Variants of a minibinder against an HPr family phosphocarrier protein

The target was an HPr family phosphocarrier protein from Eubacteriales.

Target sequence: MFNIPITITNQKEIMDVFEIFTKFPHETIMIKNGDIAIDGHSIMGFFSLDINKPVELVLNSEPTESFTNALSKYMVAA

Starting binder sequence: SAEEYRRAYEVMAGMPPETLSEIMNLAQAAASDGSFAYELLSKEEQEELDRLFVADPSLENFKKVLNLFKKLVAEKKAQ

The predicted pose of the binder on its target:
């Protein structure tokens, strides 16, 4: 499991992340939103995101450079 | 479901921004009060609700699908 903490602060950023995930249809992405696990390729799941809670992406495989570059703007600095 | 997800994005990207914003406002309110507890639904229920929205991705249909989502969540909580 590969965990990527991200920051989403508004609705536009939710839609930006939504768009990014459309480009990786074969990636198994889970969104951990606080204690809740959401399927990263579920439309209603994306709408259920609470931006007042922490957001963490959980992948089954090591993220590609393409995926990491696409999400770099939202990634939490270490 | 990835294909449905891509099509849903394309339709939503074509919506007026104010319509999408209203959908997102409704969704955030429901998430905040716990009625939009996505994880309580089975994967099959989650996929069915996704298909229902994608079939008519409009504010009115979103309200209907969200209400159905809330009903299912309430039933799970009653168990």
């Amino acid at each position: 499991m590969f965990n990527i903490p991200i920051t989403i602060t508004n609705q536009k950023e939710i839609m930006d992340v939504f768009e990014i995930f459309t480009k990786f249809p074969h990636e198994t992405i889970m969104i951990k939103n606080g204690d809740i696990a959401i399927d990263g390729h579920s439309i209603m799941g994306f709408f259920s995101l609470d931006i007042n809670k922490p957001v963490e992406l959980v992948l089954n495989s090591e993220p590609t450079e393409s995926f990491t570059n696409a999400l770099s703007k939202y990634m939490v600095a270490a | 479901s990835a294909e449905e997800y891509r099509r849903a994005y394309e339709v939503m990207a074509g919506m007026p921004p104010e319509t999408l914003s209203e959908i997102m406002n409704l969704a955030q309110a429901a998430a905040s009060d716990g009625s939009f507890a996505y994880e309580l639904l089975s994967k099959e229920e989650q996929e069915e609700l996704d298909r229902l929205f994608v079939a008519d991705p409009s504010l009115e249909n979103f309200k209907k699908v969200l209400n159905l989502f809330k009903k299912l969540v309430a039933e799970k909580k009653a168990q």

Every structure and outcome here reflects a computed view of the interface rather than a laboratory measurement.

1. The first step was E4H/L20I/I23V/F36K. The binder's loop residue Phe36 lay against target Met44, Phe47 and Ser48. In helix 2, Leu20 met target Met15 and Ile23 met target Phe47, while Glu4 in helix 1 had no steady partner. The predicted effect was weaker binding, so the start remained the incumbent. Positions 20 and 23 kept their partners, but Lys36 turned to target Ile36. Replacing a ring with a charge beside a hydrophobic patch may have been the cost, though no edit was isolated.

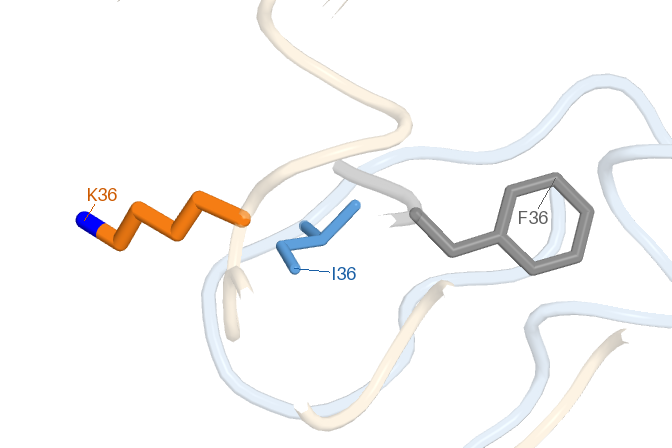
F36K near target Ile36, with the old binder laid onto the new pose, the old side chain gray, the new one orange and target residues blue. Each close-up shows one of several predicted models, with close polar atoms joined by dashes; the text goes by what most predictions agree on, which may be fewer bonds.

2. Y9K replaced a helix 1 tyrosine that rested on target Thr22. Binding-wise, the variant was predicted to be about unchanged, and it was not kept. Lys9 still reached that threonine, suggesting that its long aliphatic stem could stand in for the ring.

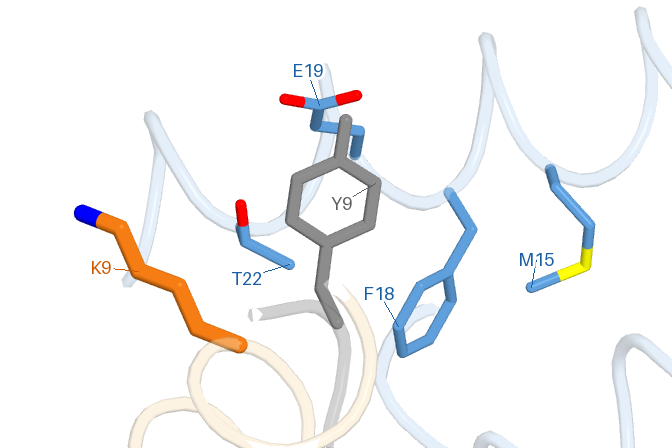
Y9K with target Met15, Phe18, Glu19 and Thr22.

3. A2I/S21Q changed Ala2 in helix 1 and Ser21 in helix 2, which grazed target Pro25 and Gln11, respectively. The pair was expected to leave binding much as it was, and the incumbent stayed. Ile2 settled against the proline. Gln21 hydrogen-bonded to target Gln11 while binder Asn25 stopped doing so, perhaps an even trade.

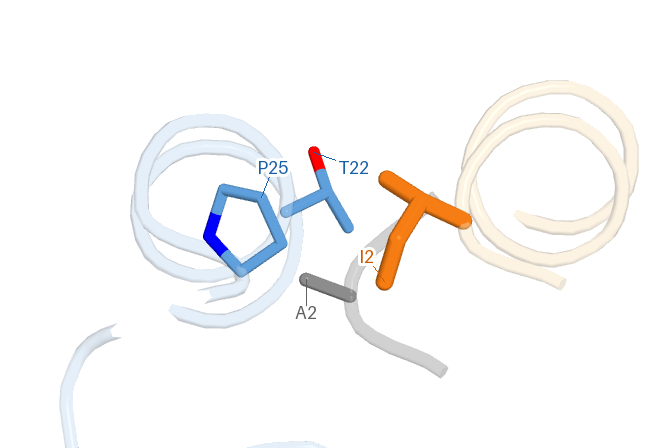
A2I near target Thr22 and Pro25, with the old binder laid onto the new pose.

4. A2S/Y38F combined another edit beside target Pro25 with one in the binder's loop, where Tyr38 contacted target Ile38, Ser42, Met44 and Gly45 and hydrogen-bonded to the serine. Variant and incumbent were predicted to bind about equally, so neither edit was retained. Phe38 lost the hydrogen bond and the isoleucine contact but kept the rest, suggesting that the hydroxyl was dispensable.

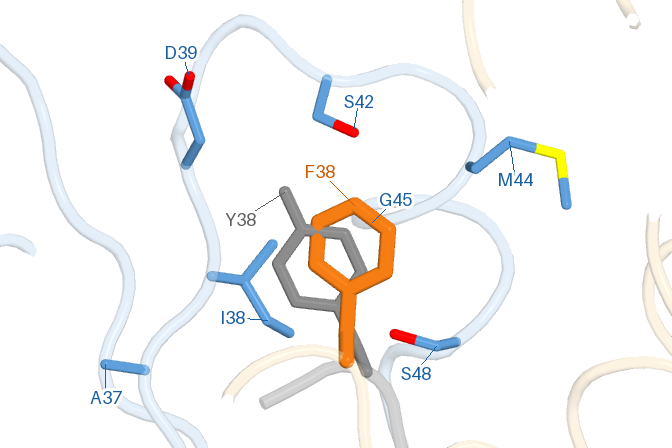
Y38F with target Ile38, Ser42, Met44 and Gly45.

5. S32H enlarged a helix 2 serine that only brushed target Asp50. The prediction classed it as roughly affinity-neutral, and it was set aside. His32 made only glancing contact with target Asp50 and Asn52, so it probably sat too far toward the rim to matter.

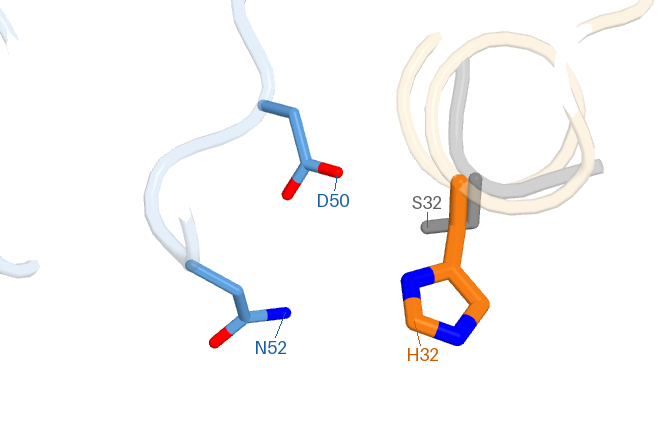
S32H beside target Asp50 and Asn52.

6. F69Q put a polar amide in helix 4, where Phe69 had pressed against target Met44. The computed effect was much stronger binding, and the variant became the incumbent. Gln69 scarcely reached the methionine. Elsewhere, binder Ala8 gained target Phe18, and binder Ala27 and Gln28 gained target Ser48, although some other contacts disappeared. The local contact did not explain the gain; possibly the bulky ring had kept the binder from seating well.

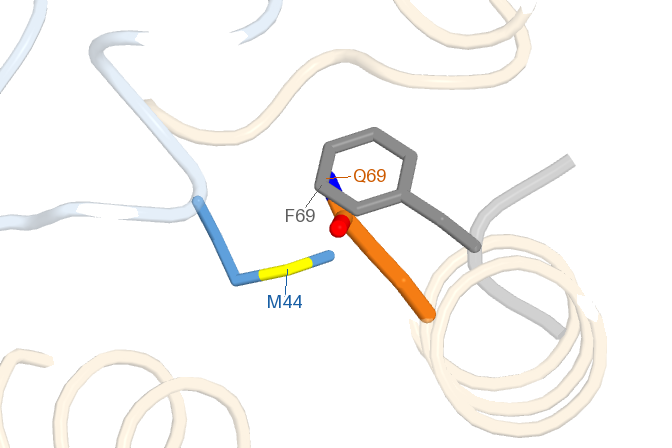
F69Q beside target Met44.

7. P17K/M24D/A27S/E39I came next. In helix 2, Pro17 skimmed target Gln11, Met24 contacted target Gln11, Ile14 and Phe47, and Ala27 met target Phe47 and Ser48. The loop's Glu39 lay against target Ile36 and Ala37. Predicted binding was severely impaired, and the edits were dropped. Asp24 retained only the glutamine contact, although Ser27 hydrogen-bonded to the backbone of target Phe47. A short carboxylate is costly to strip of water beside hydrophobic residues, making M24D a plausible but unproven cause.

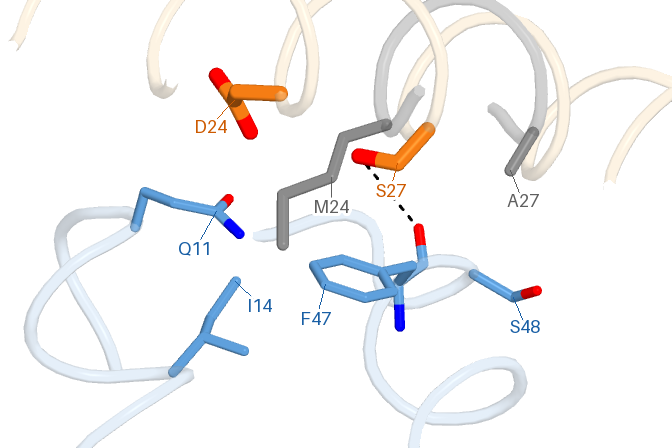
M24D/A27S with target Gln11, Ile14, Phe47 and Ser48.

8. Y5T/S21T/E39I/V65T included Tyr5 in helix 1, which spanned target Thr22, Pro25 and His41, and Val65 in helix 4, which touched target Met44. Binder Ser21 still bordered target Gln11, and binder Glu39 met target Ile36 and Ala37. The set was expected to weaken binding greatly, and the incumbent held. Thr5 exchanged the proline for target Phe18, Thr21 gained a hydrogen bond, Ile39 kept little contact, and Thr65 stayed on the methionine. Lost aromatic surface or a hydroxyl in hydrophobic surroundings could have hurt, as could E39I, shared with the previous step.

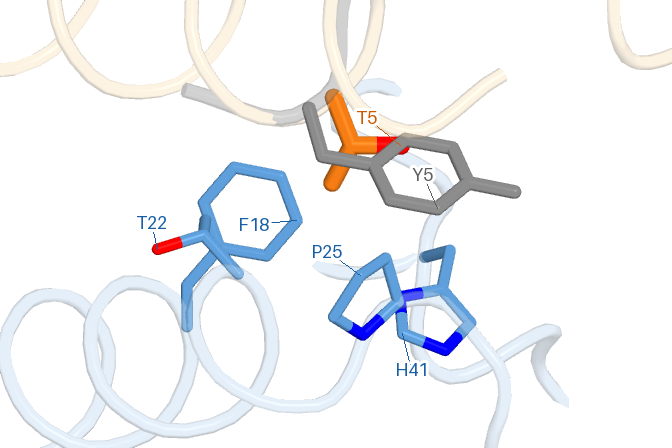
Y5T with target Phe18, Thr22, Pro25 and His41.

9. F36L/E39D/Q46M/F62D altered the loop, where Phe36 touched target Ser48 and Glu39 touched target Ile36 and Ala37. Gln46 in helix 3 grazed target Asp39, and Phe62 in helix 4 covered target Met44 and Phe47. Against the incumbent, the variant was predicted to bind far more weakly and was discarded. Neither new aspartate found a steady partner, and binder Tyr38 shifted from target Ser42 to Ser48. Uncovering the hydrophobic patch probably contributed, though the loop edits could also have mattered.

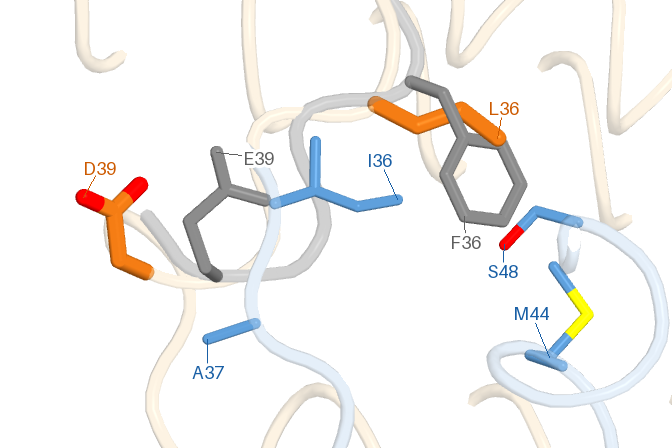
F36L/E39D with target Ile36, Ala37, Met44 and Ser48.

10. L20T/M24R changed helix 2, where Leu20 contacted target Met15 and Phe47, and Met24 contacted target Gln11, Ile14 and Phe47. The prediction classed the pair as affinity-reducing, and it was not adopted. Thr20 lost steady contact, and Arg24 only skimmed the surface. This face of the helix apparently needed nonpolar bulk at one or both positions.

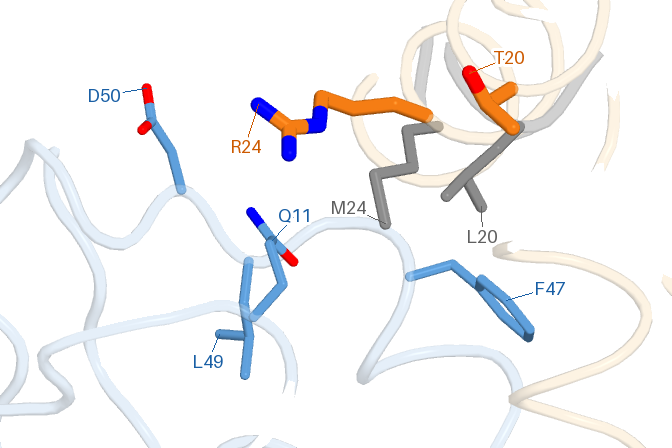
L20T/M24R near target Gln11, Phe47, Leu49 and Asp50, with the old binder laid onto the new pose.

11. L20F placed a ring at the same leucine site, facing target Met15 and Phe47. Binding was predicted to be neither clearly stronger nor weaker, so leucine stayed. Phe20 kept those partners and added target Gln11, but binder Met24 lost that glutamine and binder Met12 lost target Phe47. The extra bulk seemed simply to redistribute the packing.

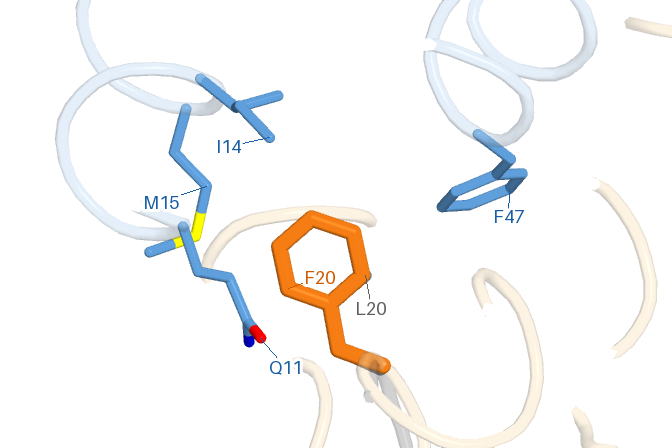
L20F with target Gln11, Ile14, Met15 and Phe47.

12. F62L removed the helix 4 ring lying on target Met44 and Phe47. In terms of binding, the variant was modelled as impaired, and the incumbent stood. Leu62 touched the same residues, while contacts shifted along helices 1 and 2, including the loss of binder Leu20 from target Phe47. The same partners need not mean the same fit, and a broad aromatic face probably filled this site better.

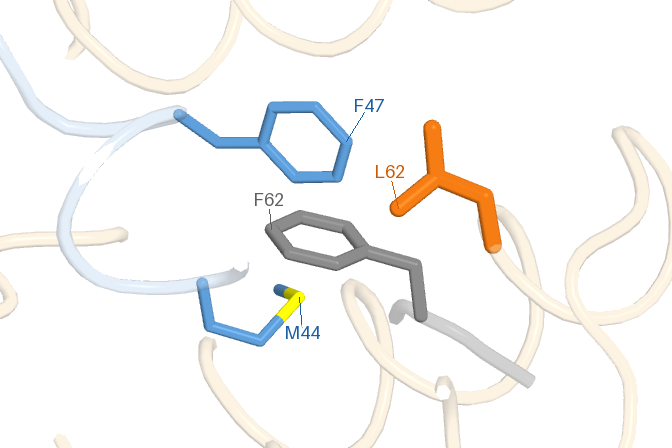
F62L against target Met44 and Phe47.

13. D50S shortened the binder's Asp50 in helix 3, which nestled against target Ser42, Ile43 and Met44 and hydrogen-bonded to the serine and the methionine's backbone. The edit was expected to leave binding about as it was and was not carried forward. Ser50 kept only the bond to target Ser42. Perhaps the aspartate's extra interactions had merely repaid the cost of partly burying its charge.

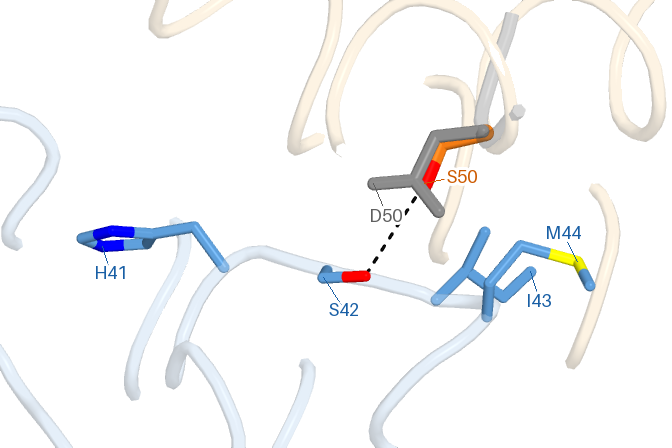
D50S with target His41, Ser42, Ile43 and Met44.

14. S21E/Y38Q/Q46S/F62Y edited binder Ser21 and Gln46, which lightly touched target Gln11 and Asp39, respectively. It also changed the loop's Tyr38, on target Ser42, Met44 and Gly45, and helix 4's Phe62, on target Met44 and Phe47. The variant was predicted to bind more tightly than the incumbent and replaced it. Gln38 hydrogen-bonded to target Ser42, as the tyrosine had, and also to the backbone of target Asp39. Tyr62 preserved the aromatic packing, while Glu21 and Ser46 made little or no contact. The new backbone bond may have helped, but credit belonged to the whole set.

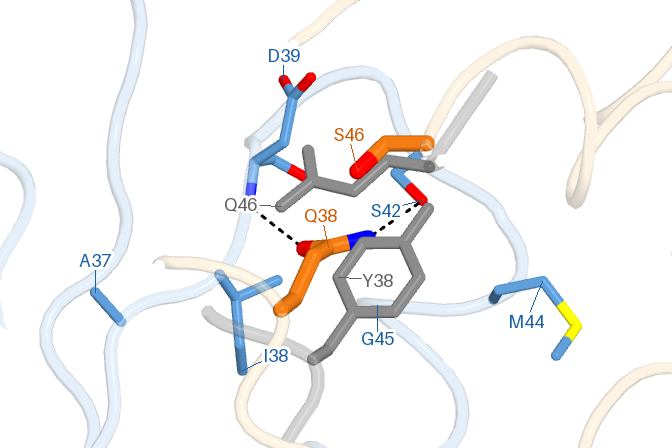
Y38Q/Q46S with target Asp39, Ser42, Met44 and Gly45.

15. A27T/Q38T changed that hydrogen-bonding loop glutamine together with Ala27 in helix 2, which sat on target Phe47 and Ser48. The computed classification was roughly affinity-neutral, leaving the incumbent in place. Thr27 kept the alanine's partners, whereas Thr38 lost the hydrogen bonds. Either those bonds were worth little or something compensated, such as the renewed contact of binder Leu20 with target Met15.

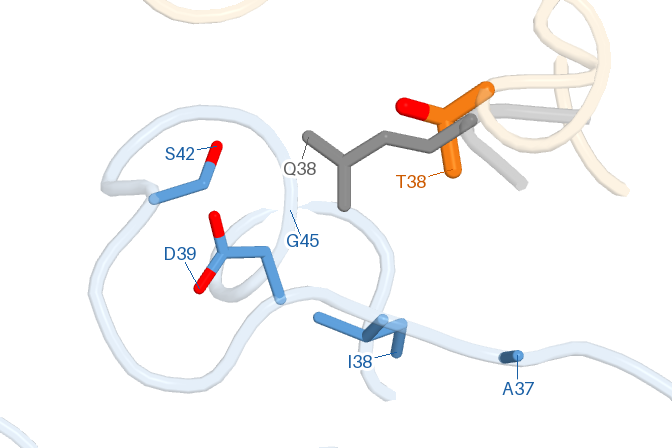
Q38T with target Ala37, Asp39 and Ser42.

16. Q28L/F36H/E39I/Q69V included Gln28 in helix 2, which touched target Ser48 and Asp50 and hydrogen-bonded to the backbone of target Leu49. The loop's Phe36 covered target Met44, Gly45 and Ser48, while binder Glu39 and Gln69 grazed target Ala37 and Met44, respectively. The expected effect was weaker binding, and the set was dropped. Leu28 could not form the backbone bond, and His36 made only faint contact. Either loss might have outweighed the closer packing of Ile39 against target Ala37.

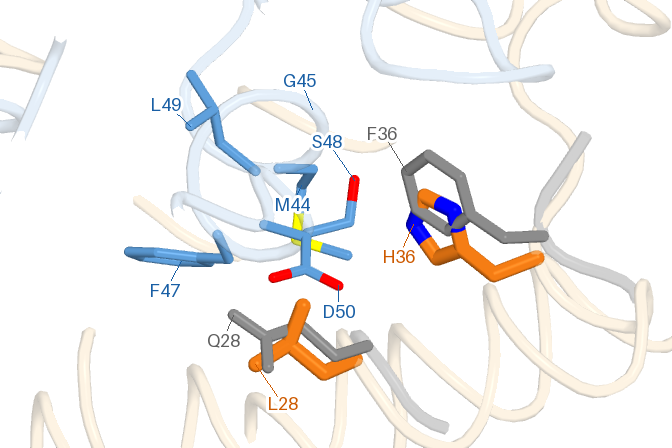
Q28L/F36H with target Met44, Gly45, Ser48, Leu49 and Asp50.

17. M24I introduced a branched side chain where helix 2 met target Gln11 and Phe47. Predicted binding was essentially unchanged, and methionine was retained. Ile24 only brushed those residues. Given the earlier aspartate and arginine variants, staying nonpolar may have mattered more here than close packing, although both charges had come with other edits.

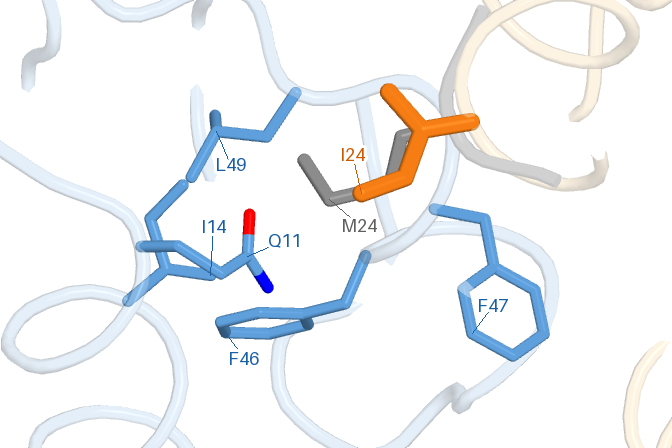
M24I with target Gln11, Ile14 and Phe47.

18. M12Y/Y62F changed Met12 in helix 1, which lay among target Met15, Phe18, Ile43 and Phe47, and restored the helix 4 phenylalanine over target Met44 and Phe47. The pair was expected to improve binding, and the variant became the incumbent. Both positions kept their partners, so the contacts alone did not explain the gain. Tyr12 may have filled its hydrophobic hollow more fully, or losing the hydroxyl at position 62 may have helped.

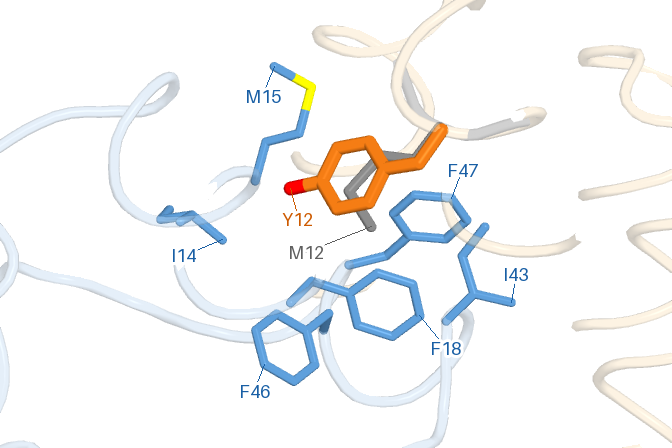
M12Y with target Met15, Phe18, Ile43 and Phe47.

19. A2W/Y12W/D50N/V54L enlarged binder Tyr12 in that hollow and binder Ala2 on target Pro25. In helix 3, Asp50 hydrogen-bonded to target Ser42 and Met44, and Val54 just reached target Ile43. Compared with the incumbent, the variant was predicted to bind more weakly and was not kept. Trp12 added target Ile14 and Phe46, Leu54 closed on target Ile43, and Trp2 and Asn50 preserved the old contacts. The contacts gave no reason for the decline, though crowding by the larger side chains was one possibility.

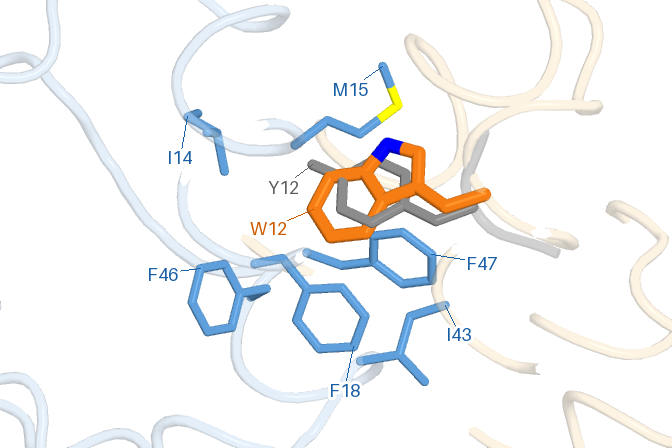
Y12W with target Ile14, Met15, Phe18, Ile43, Phe46 and Phe47.

The best design overall came from step 18 and was predicted to bind far better than the start. It carried M12Y/S21E/Y38Q/Q46S/F69Q, with position 62 back at phenylalanine.

Final binder sequence: SAEEYRRAYEVYAGMPPETLEEIMNLAQAAASDGSFAQELLSKEESEELDRLFVADPSLENFKKVLNLQKKLVAEKKAQ

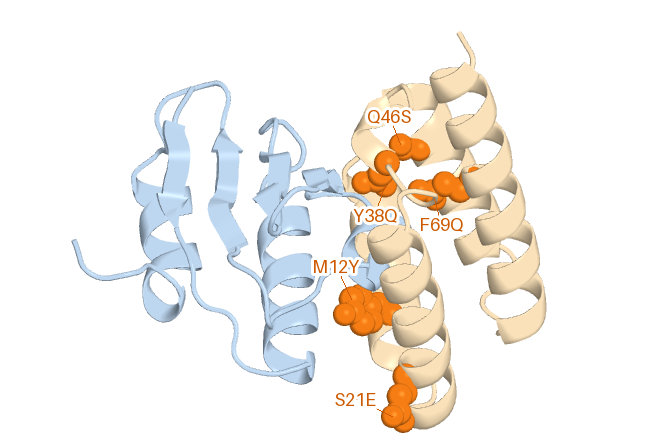
The final complex, with the target pale blue, the binder pale orange and the side chains that differ from the start as orange spheres.

The predictions favored a binder that covered the target's hydrophobic surface around Met15, Phe18, Ile43, Met44 and Phe47. On the binder, that meant an aromatic ring at 62, tyrosine at 12 (tested together with Phe62), and nonpolar side chains at 20 and 24. The best design also kept Tyr5, Phe36, Val65 and the never-edited Phe53 against the target. At binder position 69, glutamine was strongly preferred to phenylalanine.

Around this core, binder Gln28, Gln38 and Asp50 supplied hydrogen bonds, although positions 38 and 50 tolerated losing some or all of them. The predictions disfavored leucine at 62, and combinations that put charged or small polar residues on the hydrophobic face, replaced the rings of Tyr5 or Phe36, or enlarged several side chains at once. They appeared to reward fit and matching chemistry more than added contacts.